Editing a minibinder against leucine-responsive regulatory protein

The starting design is a 68-residue minibinder that lays a strand and a helix against leucine-responsive regulatory protein from Pseudomonadota. All structures and binding effects here come from computation, not measurement.

Target: MDDNFDDADRTILRLMQSDRRIGLEVMAEECGLSVPSVQRRQKRLKDAGVIKQEVAILDPARLDYNMTLIVLVELERESLQQLDMFRKLARNEPQVQQCYYVTGDADFILICTARDMQDFEELTHRLFFENSNVRRFRTSVTMERTKVGLTLPI

Starting design: MRNGPDITATIEEIETDPATGRPIYRIRAEADSGSSESRRLFFEIVREVLREADDPEPAIIFEFIRRR

Predicted structure:
Amino acid sequence: MDDNFDDADRTILRLMQSDRRIGLEVMAEECGLSVPSVQRRQKRLKDAGVIKQEVAILDPARLDYNMTLIVLVELERESLQQLDMFRKLARNEPQVQQCYYVTGDADFILICTARDMQDFEELTHRLFFENSNVRRFRTSVTMERTKVGLTLPI
Amino acid sequence: MRNGPDITATIEEIETDPATGRPIYRIRAEADSGSSESRRLFFEIVREVLREADDPEPAIIFEFIRRR
């Protein structure tokens, strides 16, 4: 946990979040370490699960994913089994980019991507209409993706 | 207000987007079940609002509620 992460570890993580193309030599210089030392630290951080995954970020519009939709979902029944069933459904759906179990009037908030409204209609069929435990869903169509990211300010 | 055999829907302009001056519409439907007929009618209404908006990026909120 934090007791096992020094300033160099934090610098490596910060640089990796900003630009994947930053080379090991730049990281080593910023940390005051050798390249092999930076490599060992990166491996340790990956093995410990601090670095969860490394993925490219794509521009949805260039790939014809023209809609981002924020969906609030209310379930009829909230037993542990029913919550886990919905979590599994959302986790396995490629067009659900994020799923949060939340406090408030809704049970879940989903961030979804779709090609167009017809594609989203088909998604709601798979997620909501085929699932009798979904009582209510409310969709906001995103007007602008002003800032989208998962960066931590470390 | 729009209706089908087991669905009741309302369409209302709820506010104006201050950045663009465009209206934001809410489509709210209550249905007795999630039947294929209710689903079809709901999305026909959504598509009609999108078409009539004559706007490449219309501002809408749409909500489906299953009656108890």
């Amino acid at each position: 946990m934090d007791d096992n992460f020094d300033d160099a570890d934090r610098t490596i993580l910060r640089l990796m979040q900003s630009d994947r193309r930053i080379g090991l030599e730049v990281m080593a210089e910023e940390c005051g370490l050798s390249v092999p030392s930076v490599q060992r630290r990166q491996k340790r951080l990956k093995d410990a699960g601090v670095i969860k995954q490394e993925v490219a970020i794509l521009d949805p519009a260039r790939l014809d994913y023209n809609m981002t939709l924020i969906v609030l979902v209310e379930l009829e029944r909230e037993s542990l089994q029913q919550l886990d069933m919905f979590r599994k459904l959302a986790r396995n759906e490629p067009q659900v980019q994020q799923c949060y179990y939340v406090t408030g009037d809704a049970d879940f908030i989903l961030i979804c991507t779709a090609r167009d409204m017809q594609d989203f209609e088909e998604l709601t069929h798979r997620l909501f209409f085929e699932n009798s435990n979904v009582r209510r869903f409310r969709t906001s169509v995103t007007m602008e993706r002003t800032k989208v990211g998962l960066t931590l300010p470390i | 207000m729009r209706n089908g055999p087991d669905i009741t829907a309302t369409i209302e302009e709820i506010e104006t987007d201050p950045a663009t001056g465009r209206p934001i519409y809410r489509i709210r439907a209550e249905a007795d079940s999630g039947s294929s007929e209710s689903r079809r009618l709901f999305f026909e209404i959504v598509r009609e609002v999108l078409r009539e908006a004559d706007d490449p990026e219309p501002a809408i909120i749409f909500e489906f509620i299953r009656r108890r």

Residues numbered up to 68 below are the binder's; all higher numbers are the target's. The binder's fourth strand pairs with a target strand, with backbone hydrogen bonds from Ile60, Phe62, Phe64 and Arg66 to Val141, Thr139, Phe137 and Arg135, respectively. Its first helix sets Arg39, Phe43, Val46, Arg47 and Leu50 against the target's helical surface from Met117 to Phe129. Each trial edits the incumbent, the best design so far.

1. Problem: What follows from serine in place of Ile61, glutamine in place of Glu63 and tyrosine in place of Phe64? Solution: The modelled interface deteriorates sharply, and the starting design stays. These strand residues had supplied packing against Arg138, a salt bridge to Arg136 and aromatic contact with Phe129 and Phe137. The variant cannot be placed reliably, so its contacts are unknown.

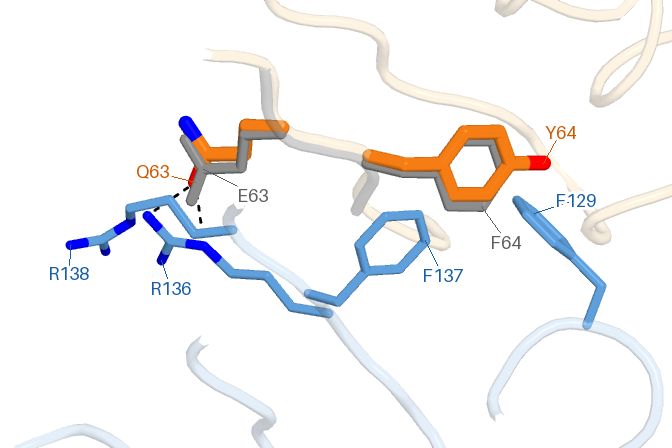
Tyrosine in place of Phe64 and glutamine in place of Glu63, with old side chains gray, new ones orange, and target Phe129, Arg136, Phe137 and Arg138 blue. Here and below, any dashes link polar atoms that lie close in one sampled model; the text follows the consensus of the predictions, so the two can differ.

2. Problem: What about arginine in place of Ala19 and methionine in place of Phe62? Solution: The pair is predicted to be beneficial and is carried forward. Loop residue 19, previously without a steady partner, now lies against Met143 and hydrogen-bonds to its backbone. Flexible Met62 keeps the contacts with Met117, Phe120 and Thr139 but gives up Val141. Either edit could account for the gain.

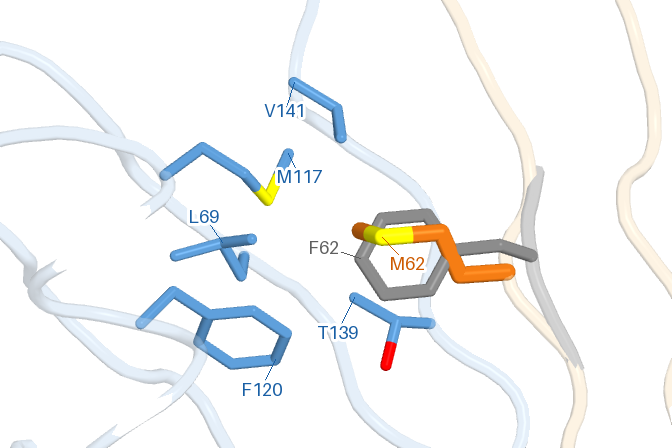
Methionine in place of Phe62, near target Met117, Phe120, Thr139 and Val141.

3. Problem: How do tyrosine in place of Phe43, asparagine in place of Glu57 and lysine in place of Arg66 fare? Solution: The modelled interface improves, giving a new incumbent. On the helix, Tyr43 trades Phe120 for Phe129 and hydrogen-bonds to Thr124, suggesting that a polar-tipped ring suits this site. Lys66 retains arginine's bonds to the Ser132 and Val134 backbones, though not those to Phe129 and Asn131. Loop residue 57 loses only a glancing contact with Met143.

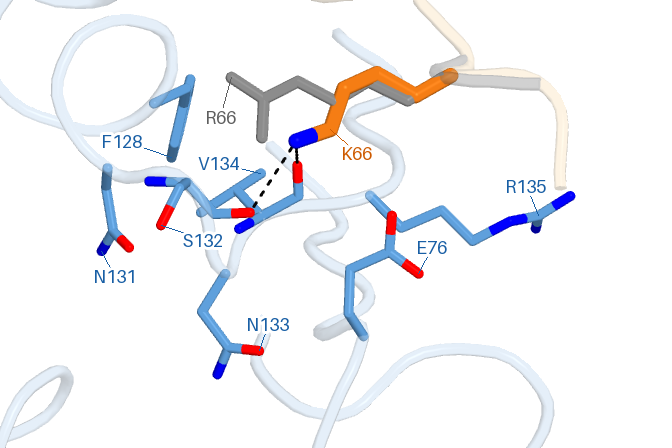
Lysine in place of Arg66, near target Ser132, Val134 and Arg135.

4. Problem: What happens with aspartate in place of Tyr43 and leucine in place of Arg68? Solution: This is computed to be highly unfavorable, and neither edit is kept. No dependable placement emerges. Aspartate would put a negative charge near Glu121 where a ring had rested, and leucine cannot form the terminal arginine's salt bridge with Glu74.

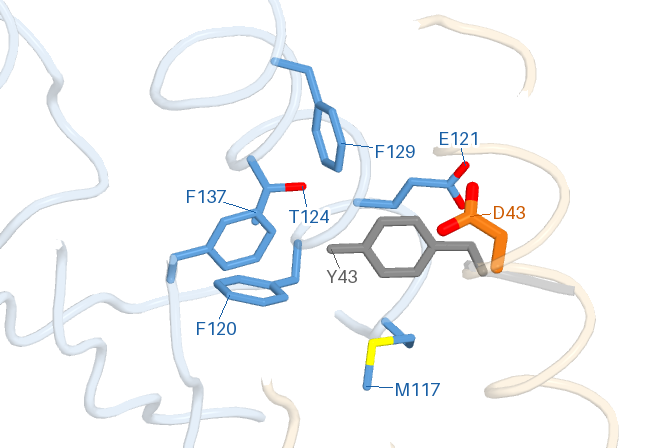
Aspartate in place of Tyr43, overlaid on the earlier pose near target Glu121, Thr124 and Phe129.

5. Problem: What comes of glutamate in place of Arg39, leucine in place of Met62 and alanine in place of Lys66? Solution: The set is predicted to be deleterious and is dropped. Glu39 still meets His125 and Phe129, adding a hydrogen bond to the histidine. However, branched Leu62 loses packing against Phe120 and Thr139, and alanine has no side-chain donor for Ser132 and Val134. These losses may outweigh the new bond.

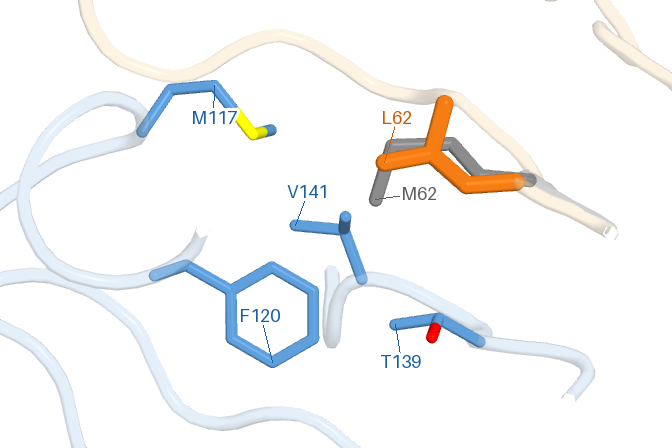
Leucine in place of Met62, near target Met117, Phe120 and Thr139.

6. Problem: What does leucine do in place of each of Arg39, Met62 and Ile65? Solution: The modelled interface deteriorates greatly, so the incumbent stands. Leu39 exchanges Phe129 for Thr124 and Phe137, and Leu65 adds Arg135 to its Arg136 contact. Leu62 again misses Phe120, hinting that shape matters there as well as hydrophobicity.

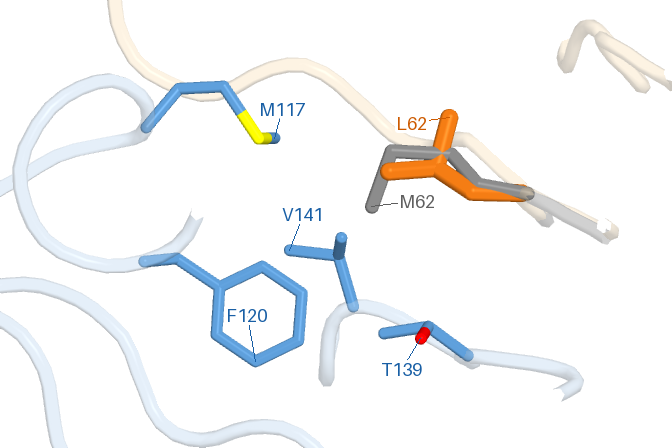
Leucine in place of Met62, with target Met117, Phe120 and Val141.

7. Problem: What about leucine in place of Phe64 and glutamate in place of Lys66? Solution: Both are discarded, as the pair is predicted to be strongly deleterious. The variant's position is uncertain. Leucine removes the ring beside Phe129 and Phe137, while glutamate's negative charge probably suits the backbone carbonyls of Ser132 and Val134 poorly.

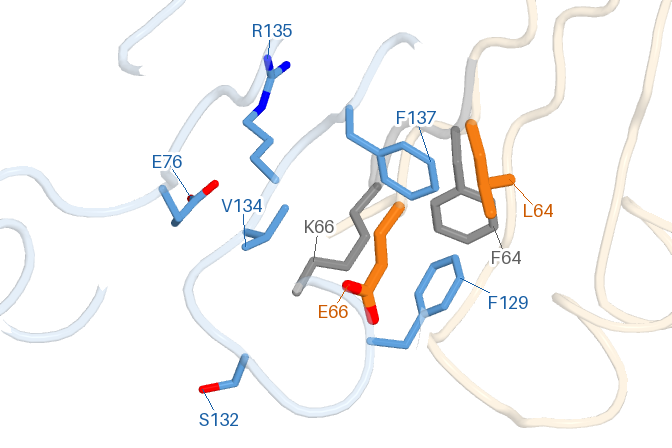
Leucine in place of Phe64 and glutamate in place of Lys66, near target Phe129, Ser132, Val134 and Phe137.

8. Problem: How do methionine in place of Ile61 and glutamine in place of Lys66 fare? Solution: They are computed to be unfavorable and are not retained. Met61 leaves Arg138 and only grazes Thr139 and Val141. Gln66 preserves strand pairing with Arg135 but loses the Ser132 and Val134 bonds, so a shorter, uncharged donor may not suffice.

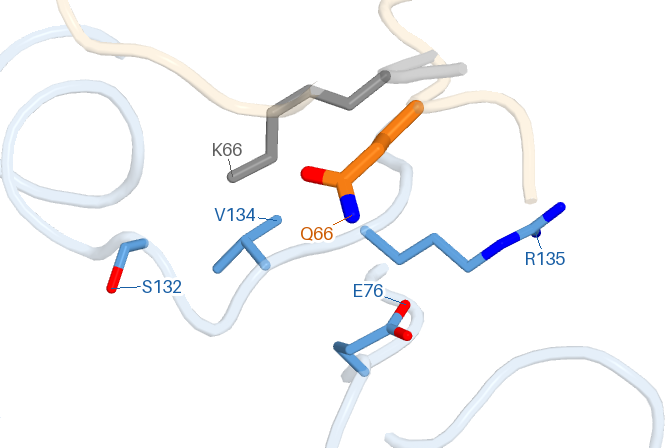
Glutamine in place of Lys66, near target Ser132, Val134 and Arg135.

9. Problem: What follows from arginine in place of Tyr43, isoleucine in place of Phe64 and tryptophan in place of Lys66? Solution: The incumbent stays, because the modelled interface deteriorates severely. Arg43 forms a salt bridge with Glu121, and Trp66 lies against Phe129, Val134, Arg135 and Phe137. These gains apparently cannot offset the lost hydrogen bonds to Thr124, Ser132 and Val134, or Ile64's failure to reach Phe129.

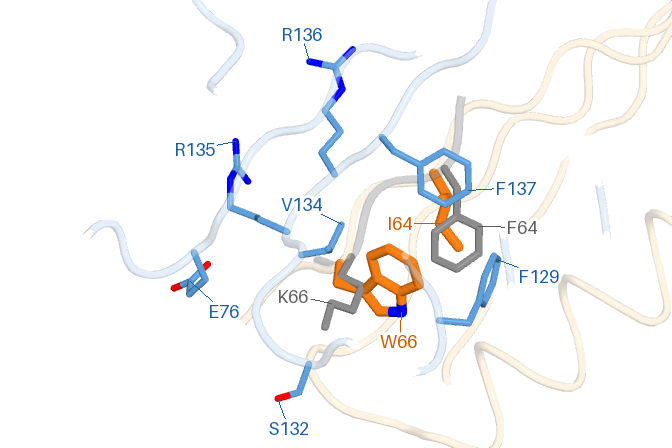
Isoleucine in place of Phe64 and tryptophan in place of Lys66, near target Phe129, Val134 and Phe137.

10. Problem: What happens with asparagine in place of Arg19, tyrosine in place of Arg26 and isoleucine in place of Tyr43? Solution: The combination is computed to be very unfavorable and is set aside. Tyr26, on the third strand, removes a positive charge near Arg138. Any relief seems outweighed as Asn19 loses the bond to Met143 and Ile43 merely brushes Glu121, leaving Thr124 and Phe129.

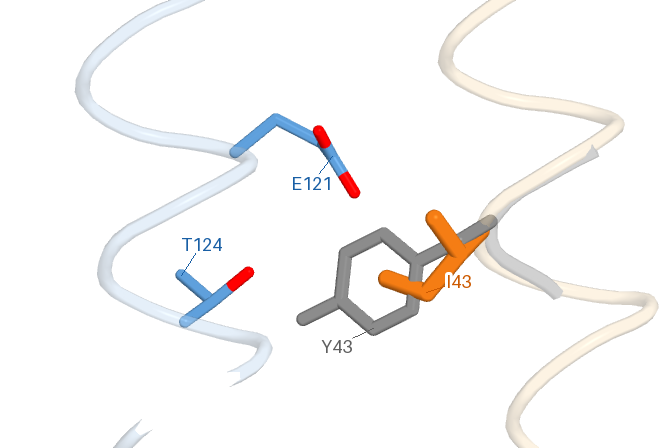
Isoleucine in place of Tyr43, near target Glu121 and Thr124, with the old binder overlaid on the new pose.

11. Problem: What about glutamine in place of Arg39, phenylalanine in place of Tyr43 and glutamate in place of Lys66? Solution: A strongly deleterious effect is predicted, and none is kept. Gln39 gains hydrogen bonds to Glu121, Thr124 and His125. Yet Phe43 lacks the hydroxyl for Thr124, and Glu66 loses Ser132 and Val134, plausibly the greater costs.

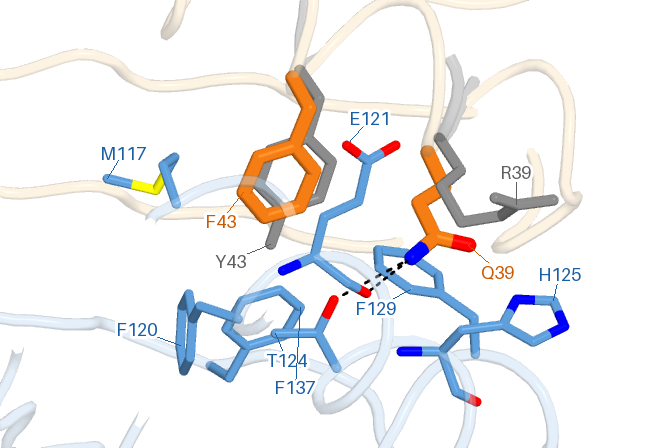
Glutamine in place of Arg39 and phenylalanine in place of Tyr43, near target Glu121, Thr124 and His125.

12. Problem: What comes of asparagine in place of Asp17 and tyrosine in place of Phe64? Solution: The modelled interface deteriorates, leaving the incumbent unchanged. On the second strand, Asn17 retains little of the Met143 contact, and elsewhere Arg68 loses its salt bridge. Tyr64 still meets Phe129 and Phe137; its hydroxyl may suit those nonpolar neighbours poorly, but the contacts do not settle the cause.

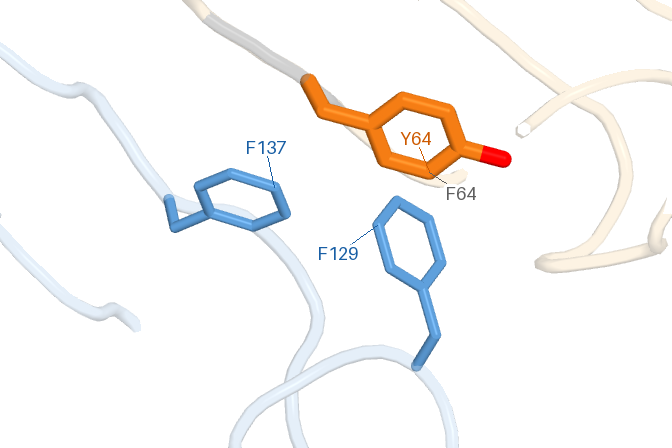
Tyrosine in place of Phe64, near target Phe129 and Phe137.

13. Problem: How do tyrosine in place of Arg47 and leucine in place of Ile60 fare? Solution: The pair is computed to be favorable and joins the incumbent. Tyr47 replaces the helix's salt bridge to Glu121 with a hydrogen bond and rests against Met117, Gln118 and Glu121. Leu60 holds Val141 as isoleucine did. The ring's broader packing is the likelier explanation, though neither edit is tested alone.

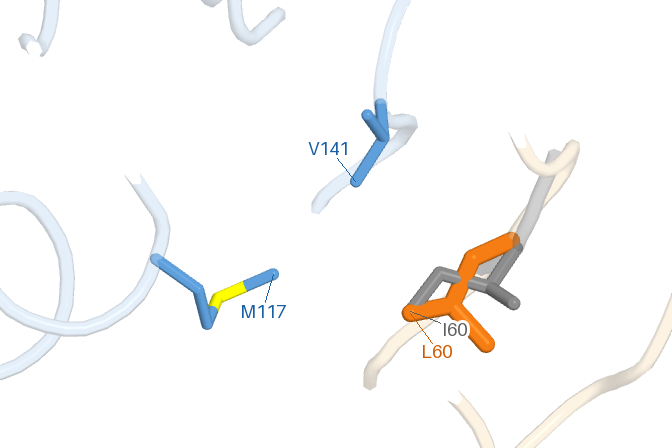
Leucine in place of Ile60, near target Met117 and Val141.

14. Problem: What follows from valine in place of Arg28 and tyrosine in place of Arg39? Solution: They are predicted to be deleterious and are dropped. Strand position 28 has no steady target partner either way. Tyr39 adds Phe137 to its His125 and Phe129 contacts, but Phe64 loses Phe129 and Tyr47 loses packing against Glu121. The new ring may compete with Phe64.

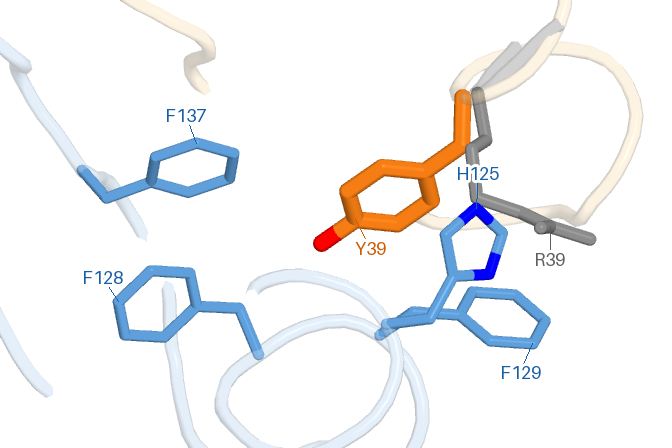
Tyrosine in place of Arg39, near target His125, Phe129 and Phe137.

15. Problem: What about glutamate in place of Ser36 and isoleucine in place of Val46? Solution: These helix edits are predicted to be neutral, so the incumbent remains. Position 36 still makes no lasting contact, and Ile46 meets Met117 as valine did, its extra carbon apparently adding little.

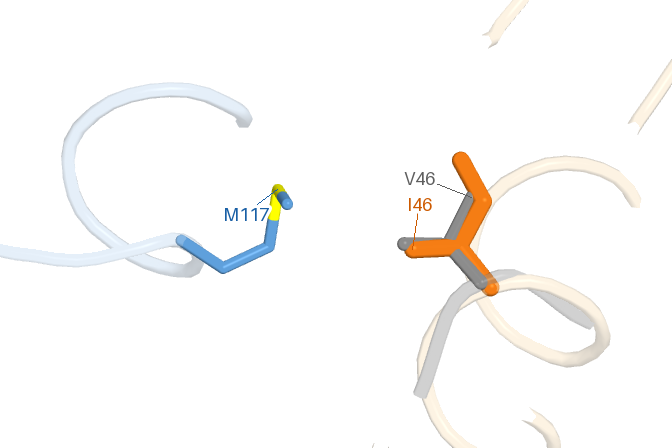
Isoleucine in place of Val46, beside target Met117.

16. Problem: What happens with phenylalanine in place of Asp17 and arginine in place of Tyr43? Solution: The modelled interface deteriorates sharply, and neither is adopted. Phe17 keeps the Met143 contact. Arg43 again gains a salt bridge to Glu121 while abandoning Thr124 and Phe129, and the binder shifts, taking Val46 off Met117. Charge pairing seems a poor substitute for this tyrosine.

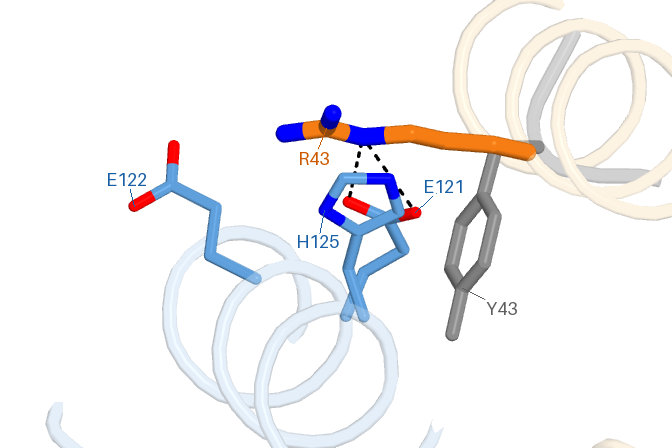
Arginine in place of Tyr43, near target Glu121 and His125, with the old binder overlaid on the new pose.

17. Problem: What comes of glutamate in place of Ser36, tyrosine in place of Arg39 and threonine in place of Ile65? Solution: The set is computed to be unfavorable and is not kept. Glu36 now hydrogen-bonds to His125 and touches Phe129, while Thr65 stays against Arg136. Tyr39 trades His125 for Phe137, and Phe64 again loses Phe129, supporting the inference that these binder rings compete.

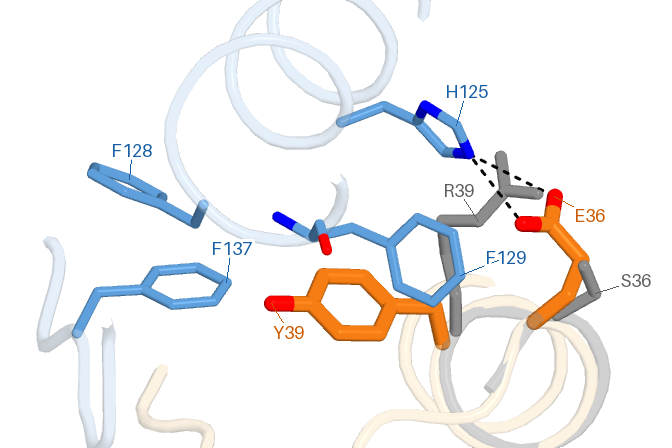
Glutamate in place of Ser36 and tyrosine in place of Arg39, near target His125, Phe129 and Phe137.

The best design overall comes from trial 13 and carries Arg19, Tyr43, Tyr47, Asn57, Leu60, Met62 and Lys66. Its interface is confidently modelled and predicted to be far better than the starting one.

Final design: MRNGPDITATIEEIETDPRTGRPIYRIRAEADSGSSESRRLFYEIVYEVLREADDPNPALIMEFIKRR

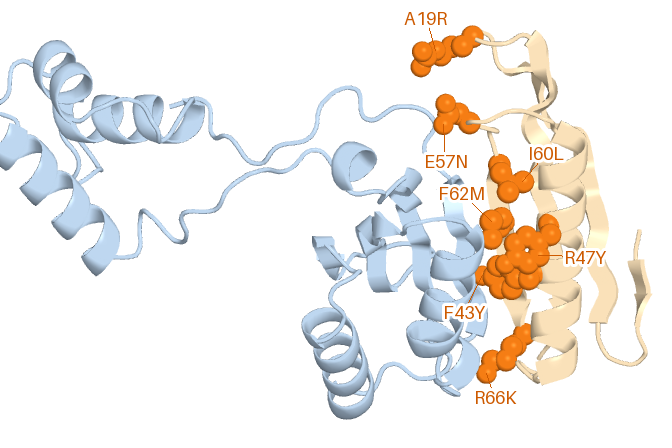
The final complex, with the target pale blue, the binder pale orange and side chains that differ from the start as orange spheres.

Because edits always come in groups, preferences at single positions are inferences. The predictions favor a binder strand paired with the target from Arg135 to Val141. It carries an aliphatic residue at 60 against Val141, methionine at 62 reaching Met117 and Phe120, phenylalanine at 64 against Phe129 and Phe137, and a long, positive donor at 66 for the Ser132 and Val134 backbones. On the helix, they favor tyrosines at 43 and 47, combining packing with hydrogen bonds to Thr124 and Glu121, aliphatic residues at 46 and 50 against Met117, and arginine kept at 39. Arginine also appears to suit position 19, forming a salt bridge with Glu144 in the final model. The predictions argue against leucine at 62, tyrosine at 39, nonaromatic residues at 43, neutral or acidic residues at 66, and replacing Phe64, even where new contacts appear in exchange.